# A nanobody against a Clostridioides difficile DUF4250 protein

This site mixes greasy side chains with charges and amides, spread over helices, strands and loops. A binder must cover the greasy parts while supplying partners for the polar groups it buries. The target is a DUF4250 domain-containing protein from Clostridioides difficile. Every structure and outcome here is computed rather than measured.

Target sequence: MDRYTFDNLPIKEQIQYINNKLLEGNTLTNTCKDIGIGRTTIRNRFKQHGYEFNPTKKLYISIIEVVELESSSKVVRATLAMTIL

Starting nanobody: EVQLQESGGGLVQAGGSLRLSCAASGRTFRIDYIGWFRQAPGKEREFVAEINGIGGYTYYADSVKGRFTISRDNAKNTVYLQMNSLKPEDTAVYYCAAASANDLIYTYWGQGTQVTVSS

Predicted structure:
Amino acid sequence: MDRYTFDNLPIKEQIQYINNKLLEGNTLTNTCKDIGIGRTTIRNRFKQHGYEFNPTKKLYISIIEVVELESSSKVVRATLAMTIL
Amino acid sequence: EVQLQESGGGLVQAGGSLRLSCAASGRTFRIDYIGWFRQAPGKEREFVAEINGIGGYTYYADSVKGRFTISRDNAKNTVYLQMNSLKPEDTAVYYCAAASANDLIYTYWGQGTQVTVSS
Repeated sequence: MDRYTFDNLPIKEQIQYINNKLLEGNTLTNTCKDIGIGRTTIRNRFKQHGYEFNPTKKLYISIIEVVELESSSKVVRATLAMTIL
Repeated sequence: EVQLQESGGGLVQAGGSLRLSCAASGRTFRIDYIGWFRQAPGKEREFVAEINGIGGYTYYADSVKGRFTISRDNAKNTVYLQMNSLKPEDTAVYYCAAASANDLIYTYWGQGTQVTVSS
């Protein structure tokens, strides 16, 4: 996928594309190189939207999901407040 | 289990403005993204803008940056797309879409509202 096409996807679809490439066995470095985007740009963009690379799963996952598992009662209330539109 | 209803479409002169509304109902407490997509005749549906419930972040397609603004009213479960400086190229059916926190793609879709921009 080229850089222009990638940048014009919704953030969840950008994350899904990167994670699918990682699941296919591609490295993050090579995936970013093929798009023409810096790894730091991807990291900062996804972190701004609540996603970070998980080294155990080797995928980008939501920070909110990790926090919910570790502090269930307090985080569940905060997550519900943020996701109500 | 989530229903989305668009409104506010219509006919407008180039340079004009419209505000689209997307009312969400049903099991909305797990929705963490609401976005707008559009499809012109003979073209593929394209992303326009989205708003993330986490921290209130927004993201825009390049073609609408600086002209369109997405916002939300949590009390009304409603997301707005303010469209300014409209061009004939903005003519399309506009769809509201939603993704839950557990989804990696948009899975809930409205029926669409027509926006027509005359020159």

Numbering is sequential along each chain, not by an antibody scheme, and mutations are always in the binder. Each candidate is made from and compared with the incumbent, the best design so far.

Initially, the binder's framework residues F37 and F47 rest on target P10, and D62 hydrogen-bonds to target N8. Its three binding loops, CDR1 to CDR3, gather around the target's P10, I11 and K12.

## CDR1 and its neighbouring loops

Do Y to T at position 33, Y to G at position 57 and A to P at position 101 weaken binding?

Result: Yes, predicted binding is far weaker. In the incumbent, Y33 (CDR1) lies against target K12 and hydrogen-bonds to target H49, Y57 (CDR2) leans on target Q48, and A101 (CDR3) grazes K12. The candidate has no reliable pose. Removing both rings without compensation may cost too much contact.

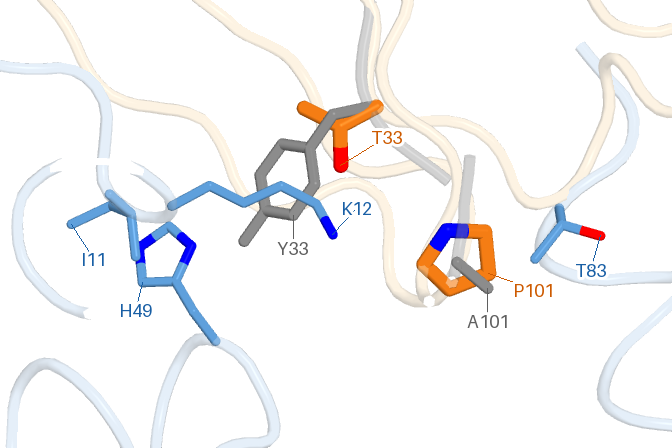
Y to T at position 33 and A to P at position 101, overlaid on the incumbent's pose near target K12 and H49, with old side chains gray, new ones orange and target residues blue. Only one of the repeated predictions is pictured each time, with dashes for its possible hydrogen bonds; the text counts only contacts that most of the models share.

Could F to E at position 29 and R to S at position 30 cost the binder some grip?

Result: Yes, the predicted grip loosens sharply, and no dependable complex emerges. Neither CDR1 residue touches the target consistently in the starting design, so contacts do not explain the loss.

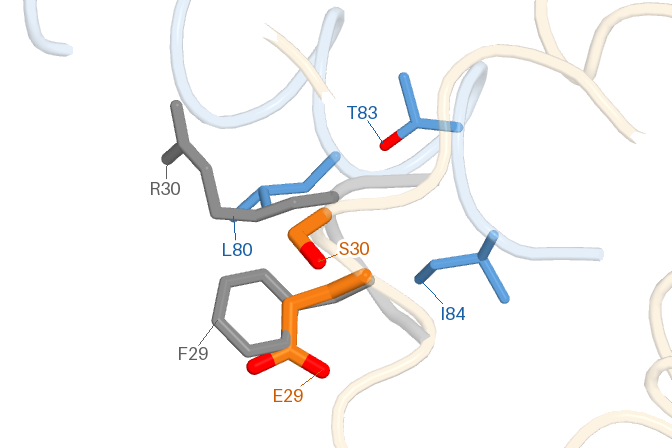
F to E at position 29 and R to S at position 30, overlaid near target L80, T83 and I84.

Imagine a version differing only by Y to T at position 33 and G to T at position 55: how would its affinity compare?

Result: Predicted affinity is much higher, and this becomes the incumbent. T33 gives up the tyrosine's packing on target K12 but still hydrogen-bonds to target H49 and now packs against it. In CDR2, T55 bonds to the backbone of target Q48, where glycine made no lasting contact.

The binder also shifts: its N52 meets target H49, Y57 gains a hydrogen bond to target Q48, and Y59 reaches target R45. The paired threonines may let CDR2 settle against this polar patch, though neither is tested alone.

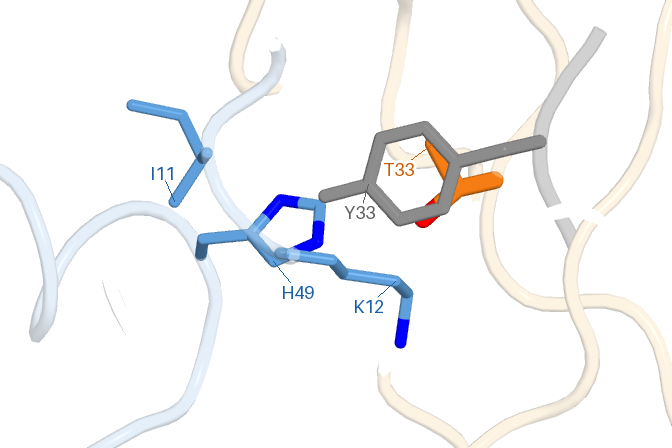
Y to T at position 33, beside target I11, K12 and H49.

## Where the loops meet target Q48 and K12

How do Y to N at position 57 and L to F at position 104 compare with the incumbent?

Result: They are predicted to underperform it badly. N57 stays on target Q48, bonding to its backbone, but loses the tyrosine's contact with target I11. In CDR3, F104 keeps the leucine's packing on target I15, Q16 and Y51 but leaves K12. The pose moves, undoing the recently gained contacts of the binder's N52, T55 and Y59, which may account for the drop.

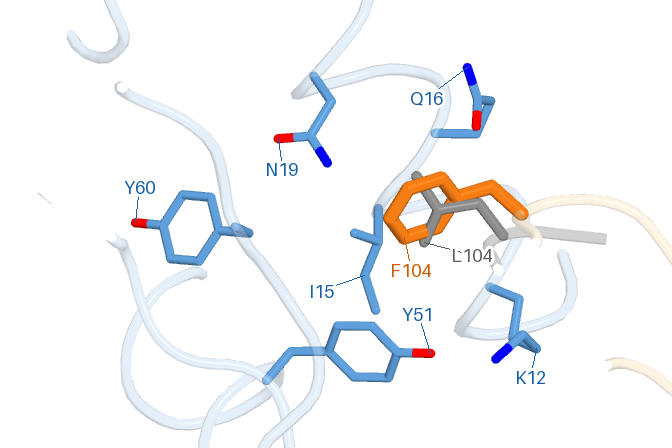
L to F at position 104, among target K12, I15, Q16 and Y51.

Do D to S at position 32 and D to I at position 103 raise, lower or preserve binding?

Result: They lower predicted binding greatly, leaving the pose uncertain. The incumbent's D32 forms a salt bridge with target K12, while D103 makes a backbone hydrogen bond to it. Removing both negative charges plausibly leaves that lysine poorly matched.

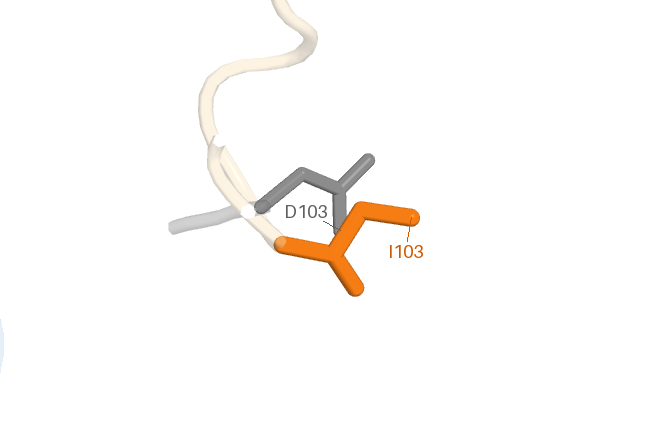
D to I at position 103, overlaid on the incumbent's pose, with no target residue close enough to draw.

## Around target P10 and the flanking surfaces

Do R to K at position 30, E to D at position 50 and Y to L at position 106 weaken binding?

Result: Yes, severely in the prediction, which finds no convincing pose. In the incumbent, R30 pairs with target E68, E50 (CDR2) and Y106 (CDR3) press on target P10, and E50 bonds to the backbone of target I11. The charges survive, but the shorter aspartate may not reach that backbone, and leucine offers proline no flat ring.

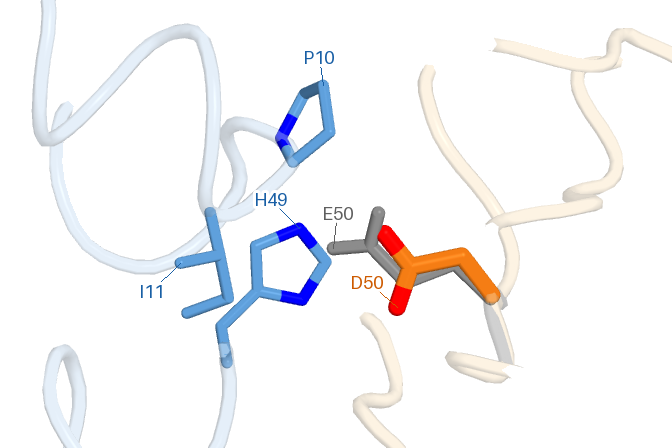
E to D at position 50, overlaid near target P10, I11 and H49.

Could I to M at position 34, Y to S at position 57 and N to S at position 102 loosen the grip?

Result: Yes, the modelled grip is far looser, with no settled pose. I34 (CDR1) has no regular target contact, but Y57 touches target I11 and Q48, and N102 (CDR3) hydrogen-bonds to target S62. The serines may forfeit these contacts, or methionine may disturb the binder's own packing.

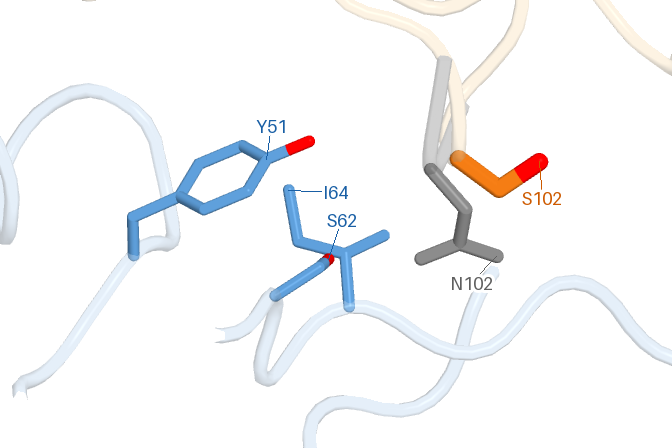
N to S at position 102, overlaid near target Y51, S62 and I64.

How would affinity compare in a version with E to R at position 50 and I to Y at position 54?

Result: Expected affinity is much lower, and the binder cannot be placed reliably. Arginine cannot accept a hydrogen bond from target I11's backbone as glutamate can, and it brings positive charge near target K12. Tyrosine may also crowd target I64, against which I54 (CDR2) rests.

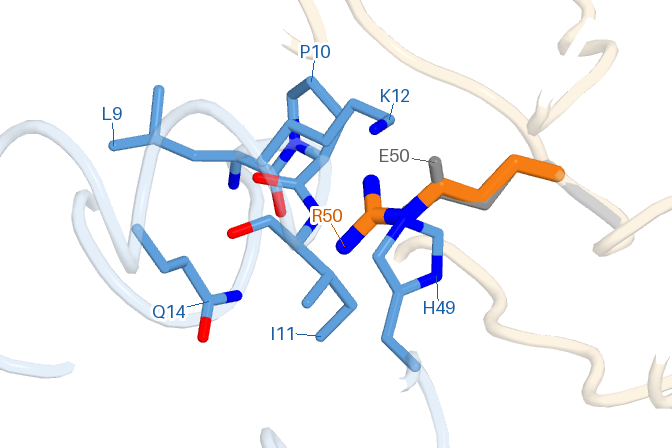
E to R at position 50, overlaid near target P10, I11, K12 and H49.

How does the binder fare with T to N at position 55, Y to S at position 57 and N to T at position 102?

Result: It is predicted to fall far behind, without a trustworthy pose. The incumbent's T55 and Y57 both hydrogen-bond to target Q48, and N102 to target S62. The replacements are all polar, but their different reach may spoil the bonding geometry.

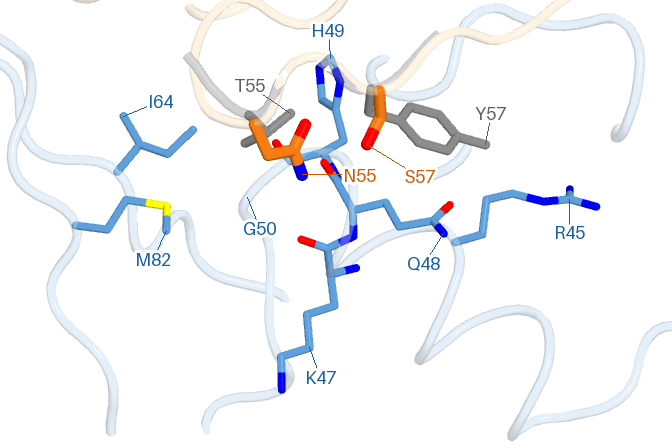
T to N at position 55 and Y to S at position 57, overlaid near target R45, Q48 and H49.

Do F to D at position 29, E to W at position 50 and A to W at position 99 raise, lower or preserve binding?

Result: They lower computed binding steeply, and no clear pose remains. In the incumbent, F29 lies against target R77 and A99 (CDR3) against target K12. Aspartate could in principle pair with that arginine, but the tryptophans may overfill the space around target P10 and K12. W50 also lacks glutamate's acceptor for the target backbone.

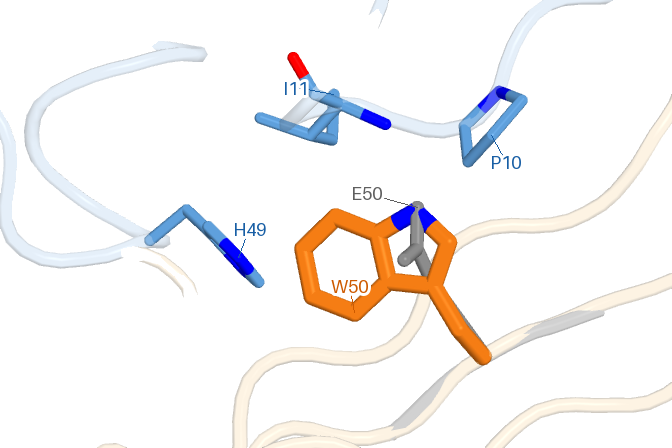
E to W at position 50, overlaid near target P10, I11 and H49.

Do R to L at position 30, E to D at position 50 and Y to F at position 106 weaken binding?

Result: Yes, predicted binding falls a long way, with the pose unresolved. Leucine cannot replace arginine's salt bridge to target E68. Phenylalanine keeps a ring available for target P10, yet that does not rescue the candidate. The shortened acid at position 50 is again a suspect, though not isolated.

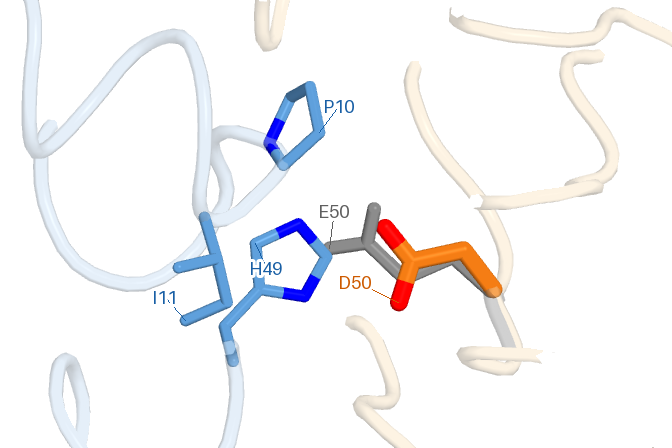
E to D at position 50, overlaid beside target P10, I11 and H49.

## CDR3 and its partners in the other loops

Could T to P at position 33 and L to A at position 104 cost some grip?

Result: Yes, the predicted grip slackens greatly, and the pose is doubtful. Proline lacks a hydroxyl to bond with target H49 as T33 does. Alanine is probably too small to span target K12, I15, Q16 and Y51, which L104 covers.

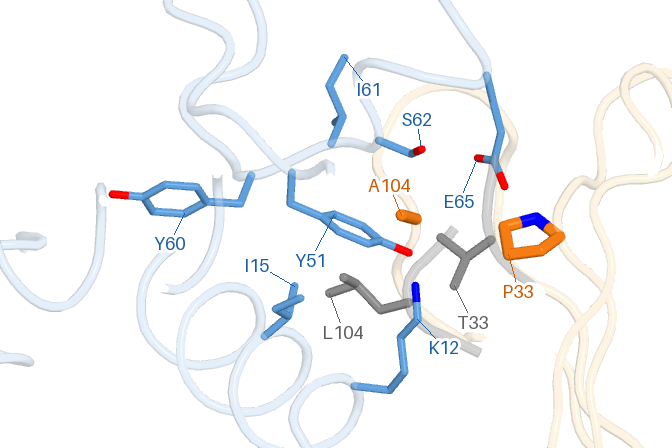
T to P at position 33 and L to A at position 104, with target K12, I15 and Y51.

What happens to affinity with R to N at position 30, A to E at position 99 and S to V at position 100?

Result: Modelled affinity is far lower, with no credible pose. Asparagine removes the charge that pairs with target E68. The incumbent's A99 packs against target K12 and S100 makes a backbone hydrogen bond to it. Larger side chains may disrupt this close approach, even though glutamate complements lysine's charge.

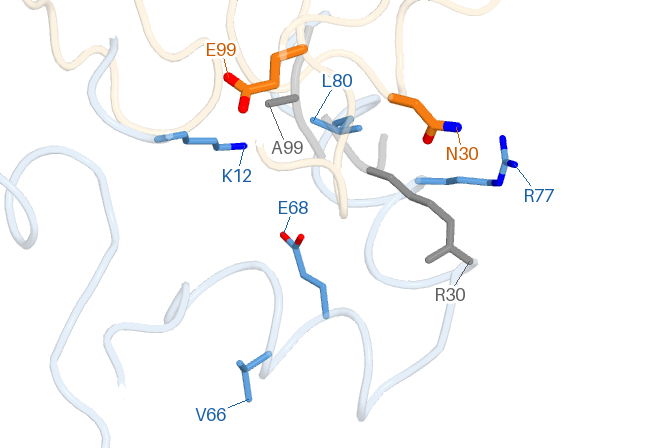
R to N at position 30 and A to E at position 99, with target K12, E68 and R77.

How do Y to G at position 57, A to P at position 101 and T to D at position 107 measure up against the incumbent?

Result: They are predicted to outperform it, and this candidate takes over. Where alanine only brushed target I64 and V66, P101 packs against both and makes a backbone hydrogen bond to target Y51. G57 surrenders the tyrosine's contacts, merely skimming target Q48 and H49. Position 107 (CDR3) stays clear of the target.

Elsewhere, the binder's T58 gains a backbone bond to target H49, D32 packs on target I64 and E50 on target I11, while D103 loses its bond to target K12. Proline may brace CDR3 while glycine lets CDR2 draw closer. Both appeared in the first candidate, which lacked T55 and D107, so their value seems to depend on context.

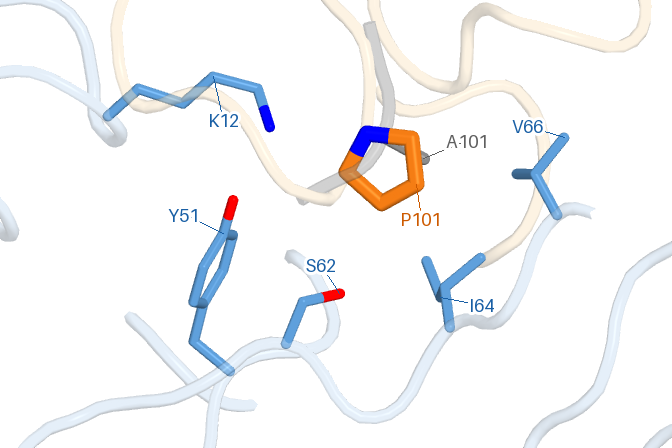
A to P at position 101, beside target Y51, I64 and V66.

Do T to S at position 33 and Y to A at position 59 raise, lower or preserve binding?

Result: They lower predicted binding drastically, leaving no firm pose. T33 now rests on target K12, and serine lacks its methyl group. Y59 (CDR2) packs on target D7, I11 and R45 and hydrogen-bonds to Q14, R45 and the D7 backbone. Losing that network is the likelier cause.

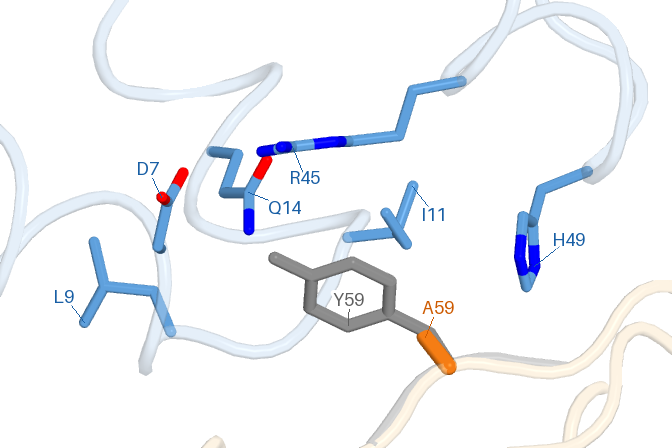
Y to A at position 59, overlaid near target D7, I11, Q14 and R45.

Do S to E at position 100 and N to Y at position 102 weaken binding?

Result: Yes, predicted binding is much weaker, and the pose is unreliable. S100 bonds to target K12 through its backbone, which glutamate also has, and N102 no longer holds a consistent contact. Contacts therefore explain little, though added bulk around the binder's P101 may distort the loop.

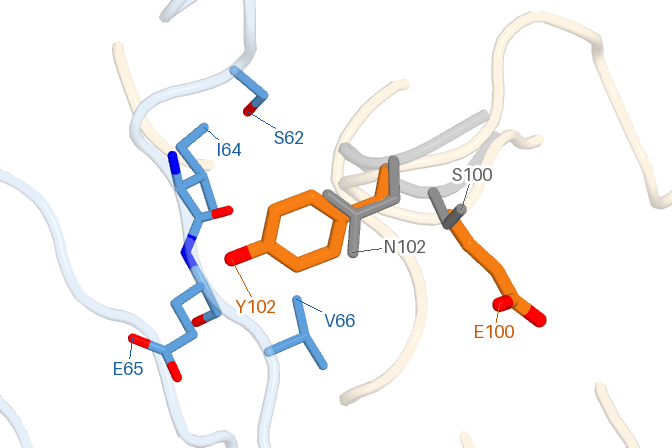
S to E at position 100 and N to Y at position 102, overlaid near target S62, I64 and V66.

## What this target wants from a binder

The best design carries T33, T55, G57, P101 and D107. It has a confident modelled interface and is predicted to bind far better than the start.

Final sequence: EVQLQESGGGLVQAGGSLRLSCAASGRTFRIDTIGWFRQAPGKEREFVAEINGITGGTYYADSVKGRFTISRDNAKNTVYLQMNSLKPEDTAVYYCAAASPNDLIYDYWGQGTQVTVSS

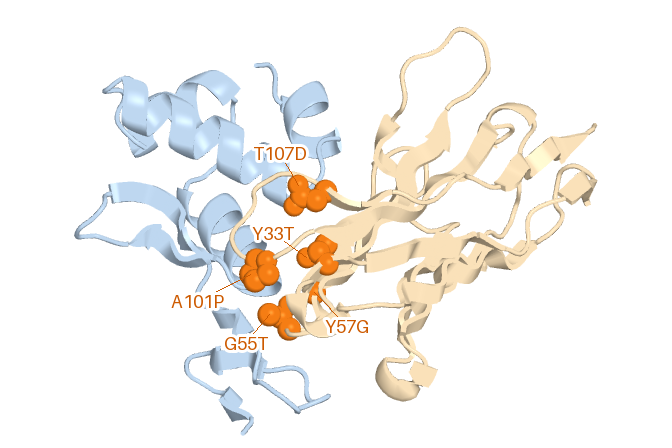
The whole final complex, with the target pale blue, the binder pale orange and side chains that differ from the start as orange spheres.

The predictions favor aromatic cover for target P10 from the binder's F37, F47 and Y106, with glutamate at position 50 reaching the backbone of target I11. Beside them, Y59 supplies a ring and hydroxyl to the patch around target Q14 and R45, and D62 bonds to target N8. Target K12 is best met by an acid at position 32 and compact residues at 33, 99 and 100.

They also favor threonine at 55 and a close-lying CDR2 for target Q48 and H49, with glycine at 57 suiting this combination. Nonpolar I54, P101 and L104 cover the surface running from target I64 and V66 to Y51 and I15. The binder's R27 and R30 pair with target E68, while F29 packs on target V66 and V75.

The predictions disfavor replacing E50, stripping Y59, resizing L104, adding bulk at 99 or 100, and removing the charges facing target K12 and E68. Because every candidate combines mutations, these are inferences about groups of changes rather than proof for any single position.